# Side-chain swaps in a nanobody against a ParB/Sulfiredoxin domain-containing protein

The target is a ParB/Sulfiredoxin domain-containing protein.

Target sequence: MATETISVQWKDEPEEHDYPAAADYLELLAGPKIVRAVVDDLRAAPLSYKKAKDILRAARLELLPPENAHVRRDLIKINNGKSLSPILLVRGDFRTGTPLVIADGYHRVCAIHWADENIAIPAKIAALP

Starting nanobody sequence: QVQLVESGGALVQPGGSLRLSCAASGFTFSNVDMRWYRQAPGKEREWVAGILPKVGFPSYEDSVKGRFTISRDDARNTVYLQMNSLKPEDTAVYYCAAIEIIDTVRGISKEYWGQGTQVTVSS

A model of the two together, with the target as the first chain:
């Protein structure tokens, strides 16, 4: 008899340090008041699940190869059942052509995509300011 | 019915080599994450190596890296563990495990285990 288990182990919440890391990235895109509001929204957002392939397509980002050091590290975690953190996203706007922003977790998305492009990734999503 | 059958465990001298096999049946092998674990007497079971389907990405626990090689033959539904430069600390029962994803949205999978094969490295 098979035992049901979670195929990719996910932490229930992002690490606390992931939010400042996302802020550092987002400050390249917006001023500090806007970034603070977006990060506050990310902290408050519920988890939602999105497929790795859809995230990359919406973000218009390349699939990084397994030889990338950070992708490789995440692939090893998948292989040995260690947990990965949920990712942080900012919604795009298809009317203006603004892509989805991966504020934190791009390498994790790539690693999951290599494992199975249809695996859903837990994400916190903030609205575009 | 899903079955995993390990074979190839033996008594070997230090520095020797063994090849373990795990024959799988009862599921679509090409989409399944295959792993090797081992358990020495009085210790917790530990992950040794894994190989993802499709991309075929192998990974290893640090103490076996460079000595062990995991591979898969999807046509024969078999995963292998080639063990070279064996050491007494490699003595353990080796288990094959398969992780089959059944719900990608909820991240639920079925976990299957073999019965294990004994590897003993003794001088």
């Amino acid at each position: 008899m098979a035992t049901e288990t979670i195929s990719v182990q996910w932490k229930d919440e992002p690490e606390e340090h992931d939010y400042p890391a996302a802020a550092d990235y987002l400050e390249l895109l917006a001023g500090p008041k806007i970034v603070r509001a977006v990060v506050d929204d990310l902290r408050a957002a519920p988890l939602s699940y999105k497929k790795a392939k859809d995230i990359l397509r919406a973000a218009r980002l390349e699939l990084l190869p397994p030889e990338n050091a950070h992708v490789r590290r995440d692939l090893i975690k998948i292989n040995n059942g260690k947990s990965l953190s949920p990712i942080l996203l900012v919604r795009g706007d298809f009317r203006t052509g603004t892509p989805l922003v991966i504020a934190d977790g791009y390498h994790r998305v790539c690693a999951i995509h290599w494992a199975d492009e249809n695996i859903a990734i837990p994400a916190k999503i903030a609205a575009l300011p | 019915q899903v079955q995993l059958v390990e074979s190839g465990g033996a008594l070997v001298q230090p520095g020797g080599s063994l090849r373990l096999s795990c024959a799988a049946s009862g599921f679509t092998f090409s989409n399944v994450d295959m792993r090797w674990y081992r358990q020495a007497p009085g210790k917790e079971r530990e992950w040794v190596a894994g190989i993802l389907p499709k991309v075929g990405f192998p990974s290893y626990e640090d103490s076996v890296k460079g000595r062990f090689t995991i591979s898969r033959d999807d046509a024969r539904n078999t995963v292998y563990l080639q063990m070279n430069s064996l050491k007494p600390e490699d003595t353990a029962v080796y288990y094959c495990a398969a992780i089959e994803i059944i719900d990608t949205v909820r991240g639920i999978s079925k976990e299957y285990w073999g019965q294990g094969t004994q590897v003993t490295v003794s001088s």

All structures and binding effects here come from computational prediction, not laboratory measurement.

## Phenylalanine 57 to tyrosine, isoleucine 99 to leucine, serine 109 to asparagine

The binder's Phe57 rests against the target's helical Arg72, Leu75 and Ile76. Its Ile99 grazes target Ser7, and its Ser109 hydrogen-bonds to target Thr5 and Ser7. After these swaps, the binder is predicted to lose affinity relative to the parent sequence. No reliable pose emerges, and no single swap can be blamed.

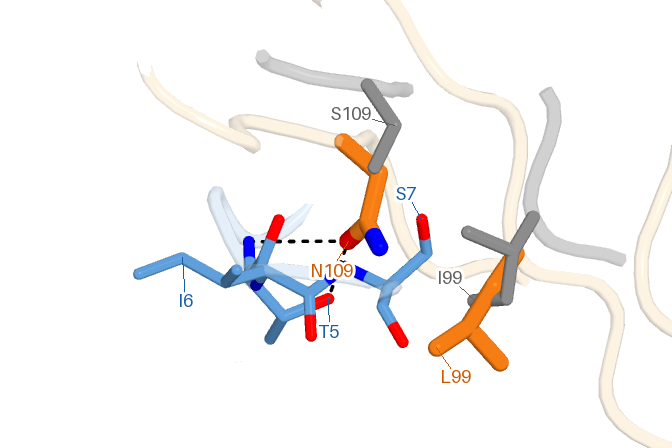
Serine 109 to asparagine and isoleucine 99 to leucine (old side chains gray, new orange) beside target Thr5, Ile6 and Ser7 (blue). Only one of the repeated predictions is pictured each time, with dashes for its possible hydrogen bonds; a bond that most other predictions lack is treated as absent in the text.

## Serine 109 to alanine

Ser109, in the binder's CDR3 loop, pairs backbones with target Thr5 and offers its hydroxyl to the target backbone. Against the parent sequence, the predicted advantage goes to the mutant, which becomes the new parent. Alanine keeps the pairing and still touches target Ser7. Perhaps the hydroxyl's bonds do not repay the cost of shedding water.

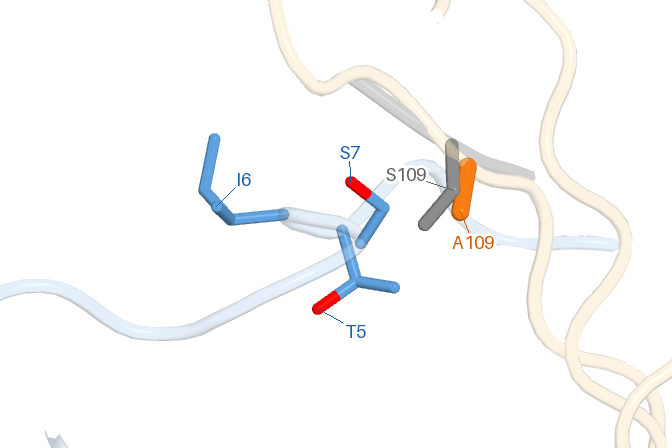
Serine 109 to alanine beside target Thr5, Ile6 and Ser7.

## Serine 59 to aspartate

Ser59, in the binder's CDR2, touches target Ile76 and hydrogen-bonds to target Asn79. With aspartate in place, expected binding is far weaker than the parent's. The mutant cannot be placed with confidence, but burying a charge beside a hydrophobic residue is a plausible cost.

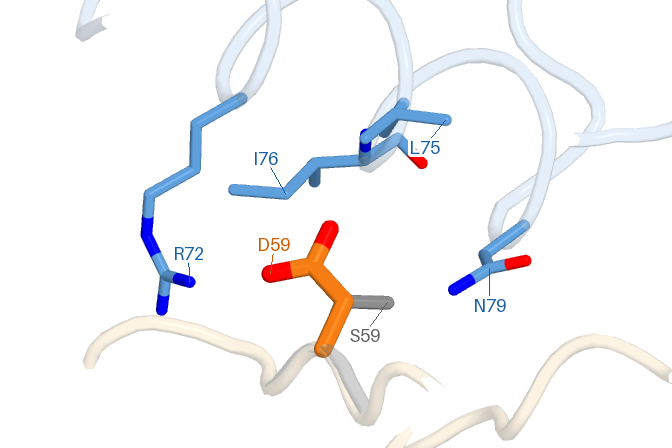
Serine 59 to aspartate, overlaid on the parent's pose, with target Arg72, Leu75, Ile76 and Asn79.

## Arginine 35 to glutamine, valine 105 to serine, isoleucine 108 to tyrosine

The binder's Arg35 hydrogen-bonds to the backbone of target Ile78 and Asn79. Its Val105 skims target Ala120, and its Ile108 meets target Glu4. What follows these swaps is a large predicted impairment, with no dependable pose. Glutamine may be too short to replace arginine's bonds, though its effect is not isolated.

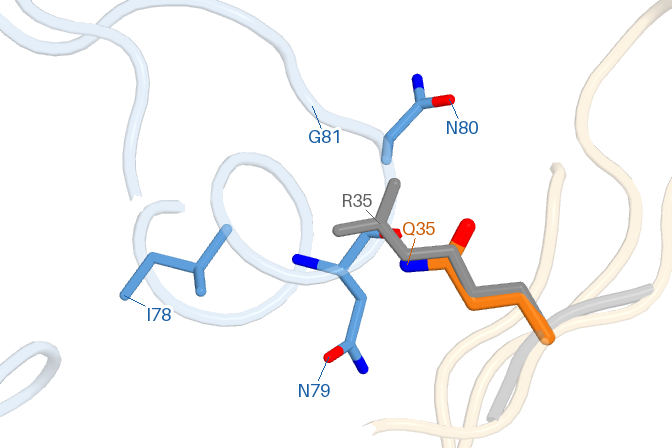
Arginine 35 to glutamine, overlaid on the parent's pose, with target Ile78, Asn79, Asn80 and Gly81.

## Alanine 109 to isoleucine

The binder's Ala109 lies against target Ser7 while pairing with target Thr5. After the swap to isoleucine, computed affinity falls far below the parent's. The pose is uncertain, but a branched side chain probably crowds the paired backbones. That also fits the earlier loss in the mutant carrying asparagine here.

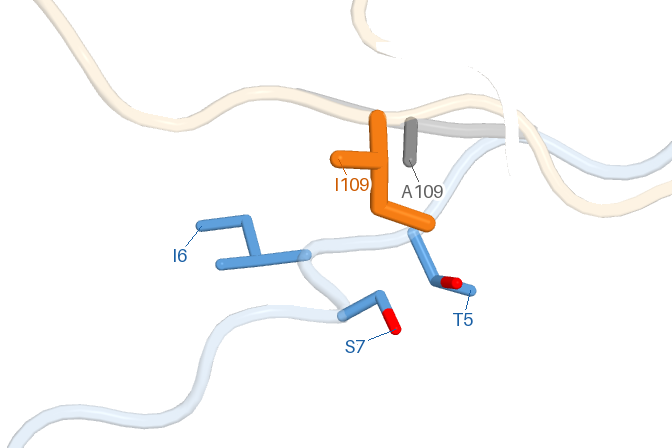
Alanine 109 to isoleucine beside target Thr5, Ile6 and Ser7.

## Leucine 52 to lysine

The binder's Leu52 sits against target Asn79. Lysine versus leucine gives a large predicted advantage to the parent sequence. There is no trustworthy pose to inspect, although lysine's charge may be poorly accommodated so close to the target helix.

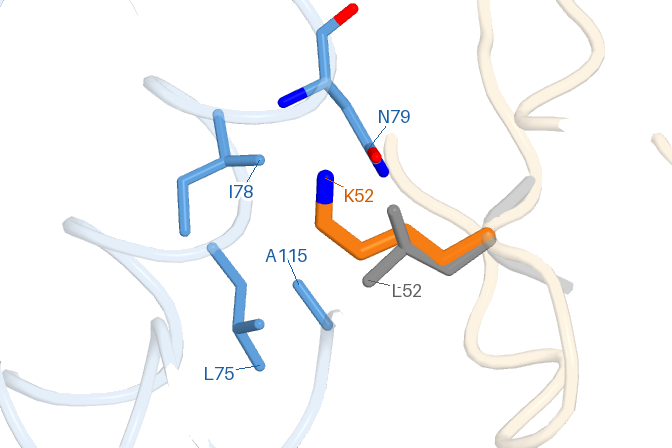
Leucine 52 to lysine, overlaid on the parent's pose, with target Leu75, Ile78, Asn79 and Ala115.

## Phenylalanine 57 to leucine

In the current parent, Phe57 contacts target Pro66, Arg72 and Leu75. With leucine in place, the binder is expected to bind less well. Leucine still reaches target Arg72 and Leu75 but misses Pro66, suggesting that the broad aromatic ring covers this patch better.

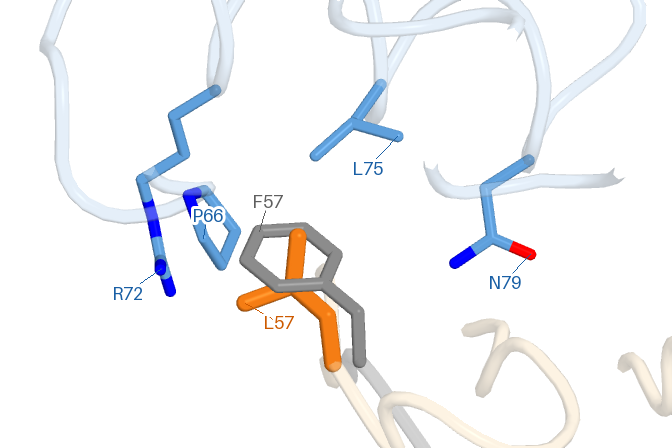
Phenylalanine 57 to leucine among target Pro66, Arg72, Leu75 and Asn79.

## Isoleucine 102 to threonine, glycine 107 to serine, glutamate 111 to arginine

The binder's Ile102 brushes target Glu4, while its Gly107 and Glu111 pair backbones with target Ser7 and Thr3, respectively. The modelled consequence of these swaps is weaker binding than the parent's. Without a reliable pose, contacts cannot explain the loss.

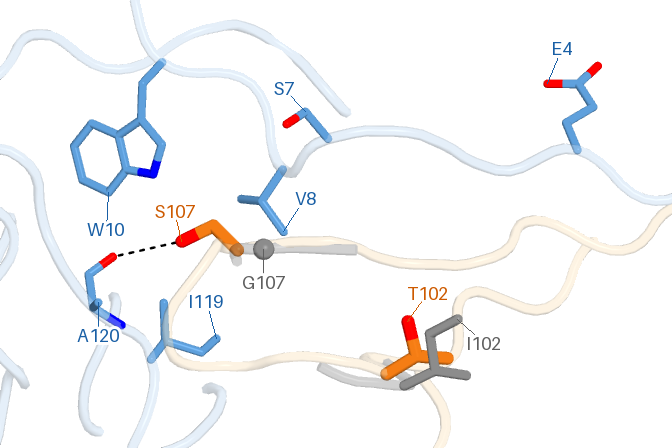
Glycine 107 to serine and isoleucine 102 to threonine near target Glu4, Ser7, Val8 and Ile119.

## Phenylalanine 57 to isoleucine, threonine 104 to histidine, glutamate 111 to asparagine

The binder's Phe57 covers the patch around target Leu75, its Thr104 leans on target Asn118 and Ile119, and its Glu111 pairs with target Thr3. After these swaps, predicted affinity drops far below the parent's, and the pose is unresolved. Losing the ring may contribute, as with leucine, but the other swaps could matter too.

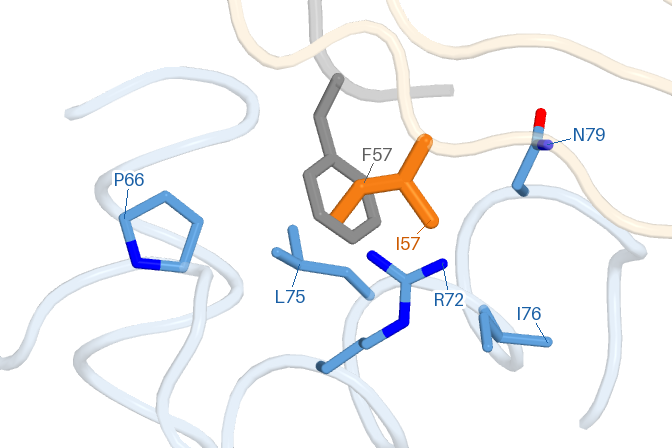
Phenylalanine 57 to isoleucine among target Pro66, Arg72, Leu75, Ile76 and Asn79.

## Serine 59 to glycine

The binder's Ser59 contacts target Ile76 and bonds to target Asn79. Glycine versus serine is a predicted tie, so the parent sequence stays. Glycine hardly reaches either residue, implying that serine's contacts are dispensable and that aspartate's penalty comes from what it adds.

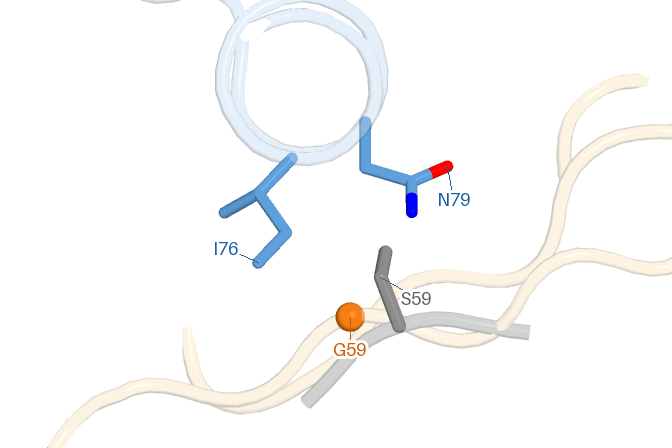
Serine 59 to glycine beside target Ile76 and Asn79.

## Valine 55 to isoleucine, proline 58 to alanine, glycine 107 to asparagine

The binder's Val55 rests on target Trp114, its Pro58 grazes target Asn79, and its Gly107 pairs with target Ser7. With these swaps in place, predicted binding is far stronger, and all three enter the parent sequence.

Binder Ile55 and Ala58 keep much the same contacts as before. Its Asn107 now lies against target Ile6 and Val8 and adds hydrogen bonds to target Ser7 and Val8. These make a tempting explanation, but a combined mutant cannot assign credit.

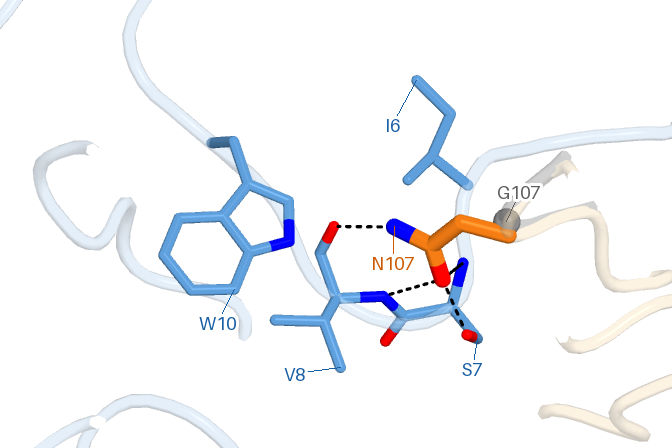
Glycine 107 to asparagine beside target Ile6, Ser7, Val8 and Trp10.

## Serine 59 to threonine, threonine 104 to glycine, glutamate 111 to asparagine

The binder's Ser59 meets target Ile76 and Asn79, its Thr104 nestles against target Asn118 and Ile119, and its Glu111 pairs with target Thr3. What follows the swaps is a large computed loss relative to the parent.

In the binder, Thr59 preserves serine's contacts, Gly104 retains only a backbone bond to target Ala120, and Asn111 trades its pairing for contact with target Thr5. A looser CDR3 grip is plausible, though CDR2 contacts also shift.

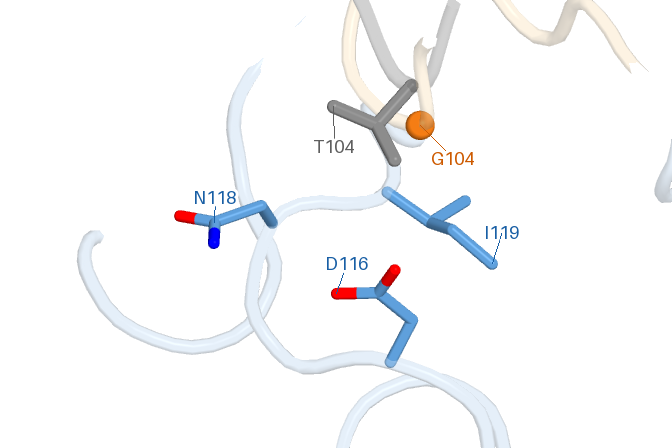
Threonine 104 to glycine near target Asp116, Asn118 and Ile119.

## Proline 53 to arginine

The binder's Pro53 makes no consistent contact with the target. Arginine versus proline gives the predicted advantage to the mutant, which becomes the parent sequence. Arg53 forms a salt bridge with target Asp116, and neighbouring binder Lys54 settles against target Ala115 and Asp116. Charge pairing probably helps, and removing proline may also let CDR2 adjust.

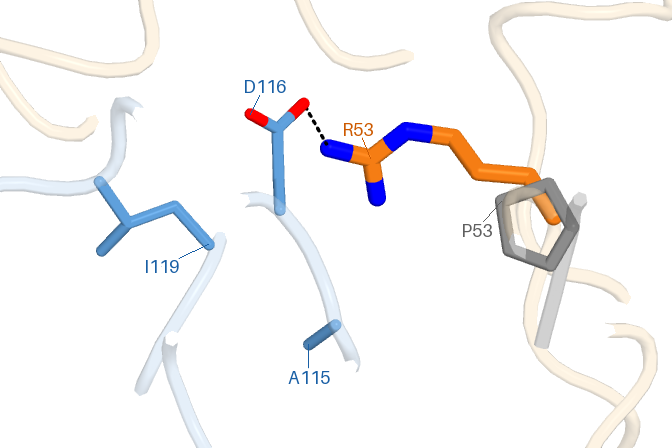
Proline 53 to arginine near target Ala115, Asp116 and Ile119.

## Asparagine 107 to glycine

The binder's Asn107 touches target Ile6 and hydrogen-bonds to target Ser7 and Val8. With glycine restored, expected binding is about the same, and the parent keeps asparagine. Glycine recovers a backbone pairing with target Ser7, which may compensate. At least in this background, asparagine's extra contacts seem to add little.

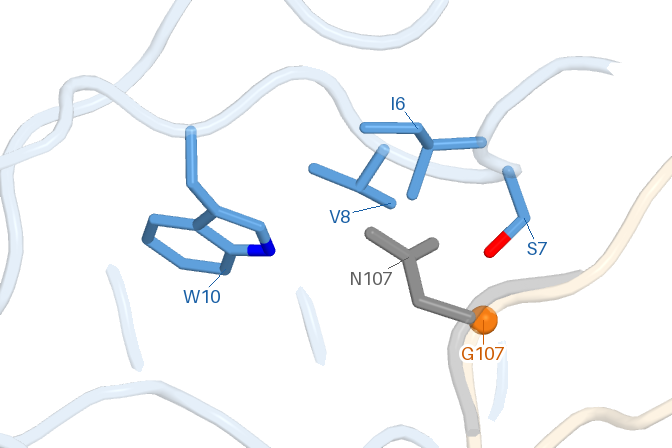
Asparagine 107 to glycine beside target Ile6, Ser7, Val8 and Trp10.

## Lysine 54 to glycine

The binder's Lys54 touches target Ala115 and forms a salt bridge with target Asp116. The swap has no net effect on predicted binding, so lysine stays. Glycine makes no lasting contact, but binder Arg53 may be enough to satisfy the aspartate.

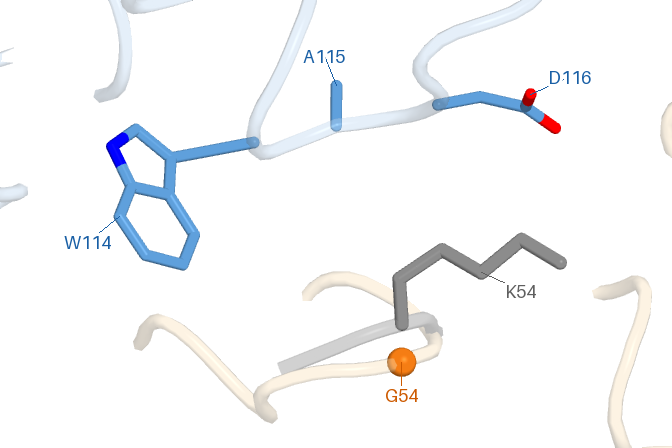
Lysine 54 to glycine near target Trp114, Ala115 and Asp116.

## The resulting design

The best design combines proline 53 to arginine, valine 55 to isoleucine, proline 58 to alanine, glycine 107 to asparagine and serine 109 to alanine. It is predicted to bind far better than the start, with a confidently modelled interface.

Final sequence: QVQLVESGGALVQPGGSLRLSCAASGFTFSNVDMRWYRQAPGKEREWVAGILRKIGFASYEDSVKGRFTISRDDARNTVYLQMNSLKPEDTAVYYCAAIEIIDTVRNIAKEYWGQGTQVTVSS

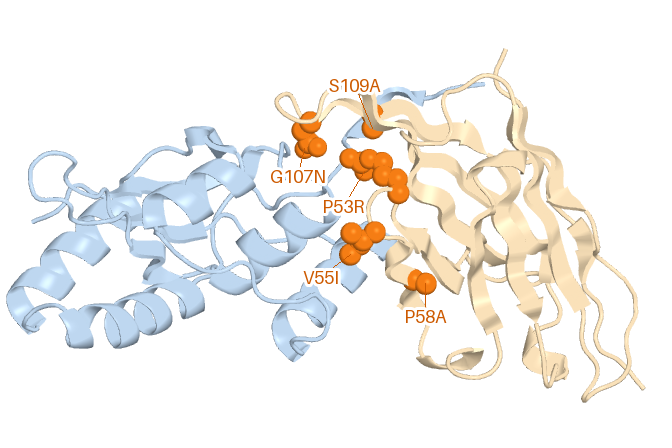
The final complex, with the target pale blue, the binder pale orange and side chains that differ from the start as orange spheres.

## What this target wants from a binder

Around the target helix bearing Asn79, the modelled interface rests on binder Arg35, Trp47, Leu52 and Phe57. The predictions favor phenylalanine at binder position 57, leucine over lysine at 52, and a small, neutral residue at 59. They also favor arginine at 53, facing target Asp116, while a second positive charge at 54 appears optional. Nearby, the binder's hydrophobic Ile55 covers target Pro66 and Trp114.

CDR3 pairs with the target's N-terminal strand through the backbones of binder residues 109 and 111, while binder Thr104 rests on target Asn118 and Ile119. Here the predictions favor alanine at binder position 109 and, with Arg53 present, accept asparagine or glycine at 107.

The clearest things to avoid in the binder are a bulky branched side chain at 109, aspartate at 59, lysine at 52 and loss of the ring at 57. Keeping its Arg35, Thr104 and Glu111 is prudent, although that evidence comes only from combined swaps.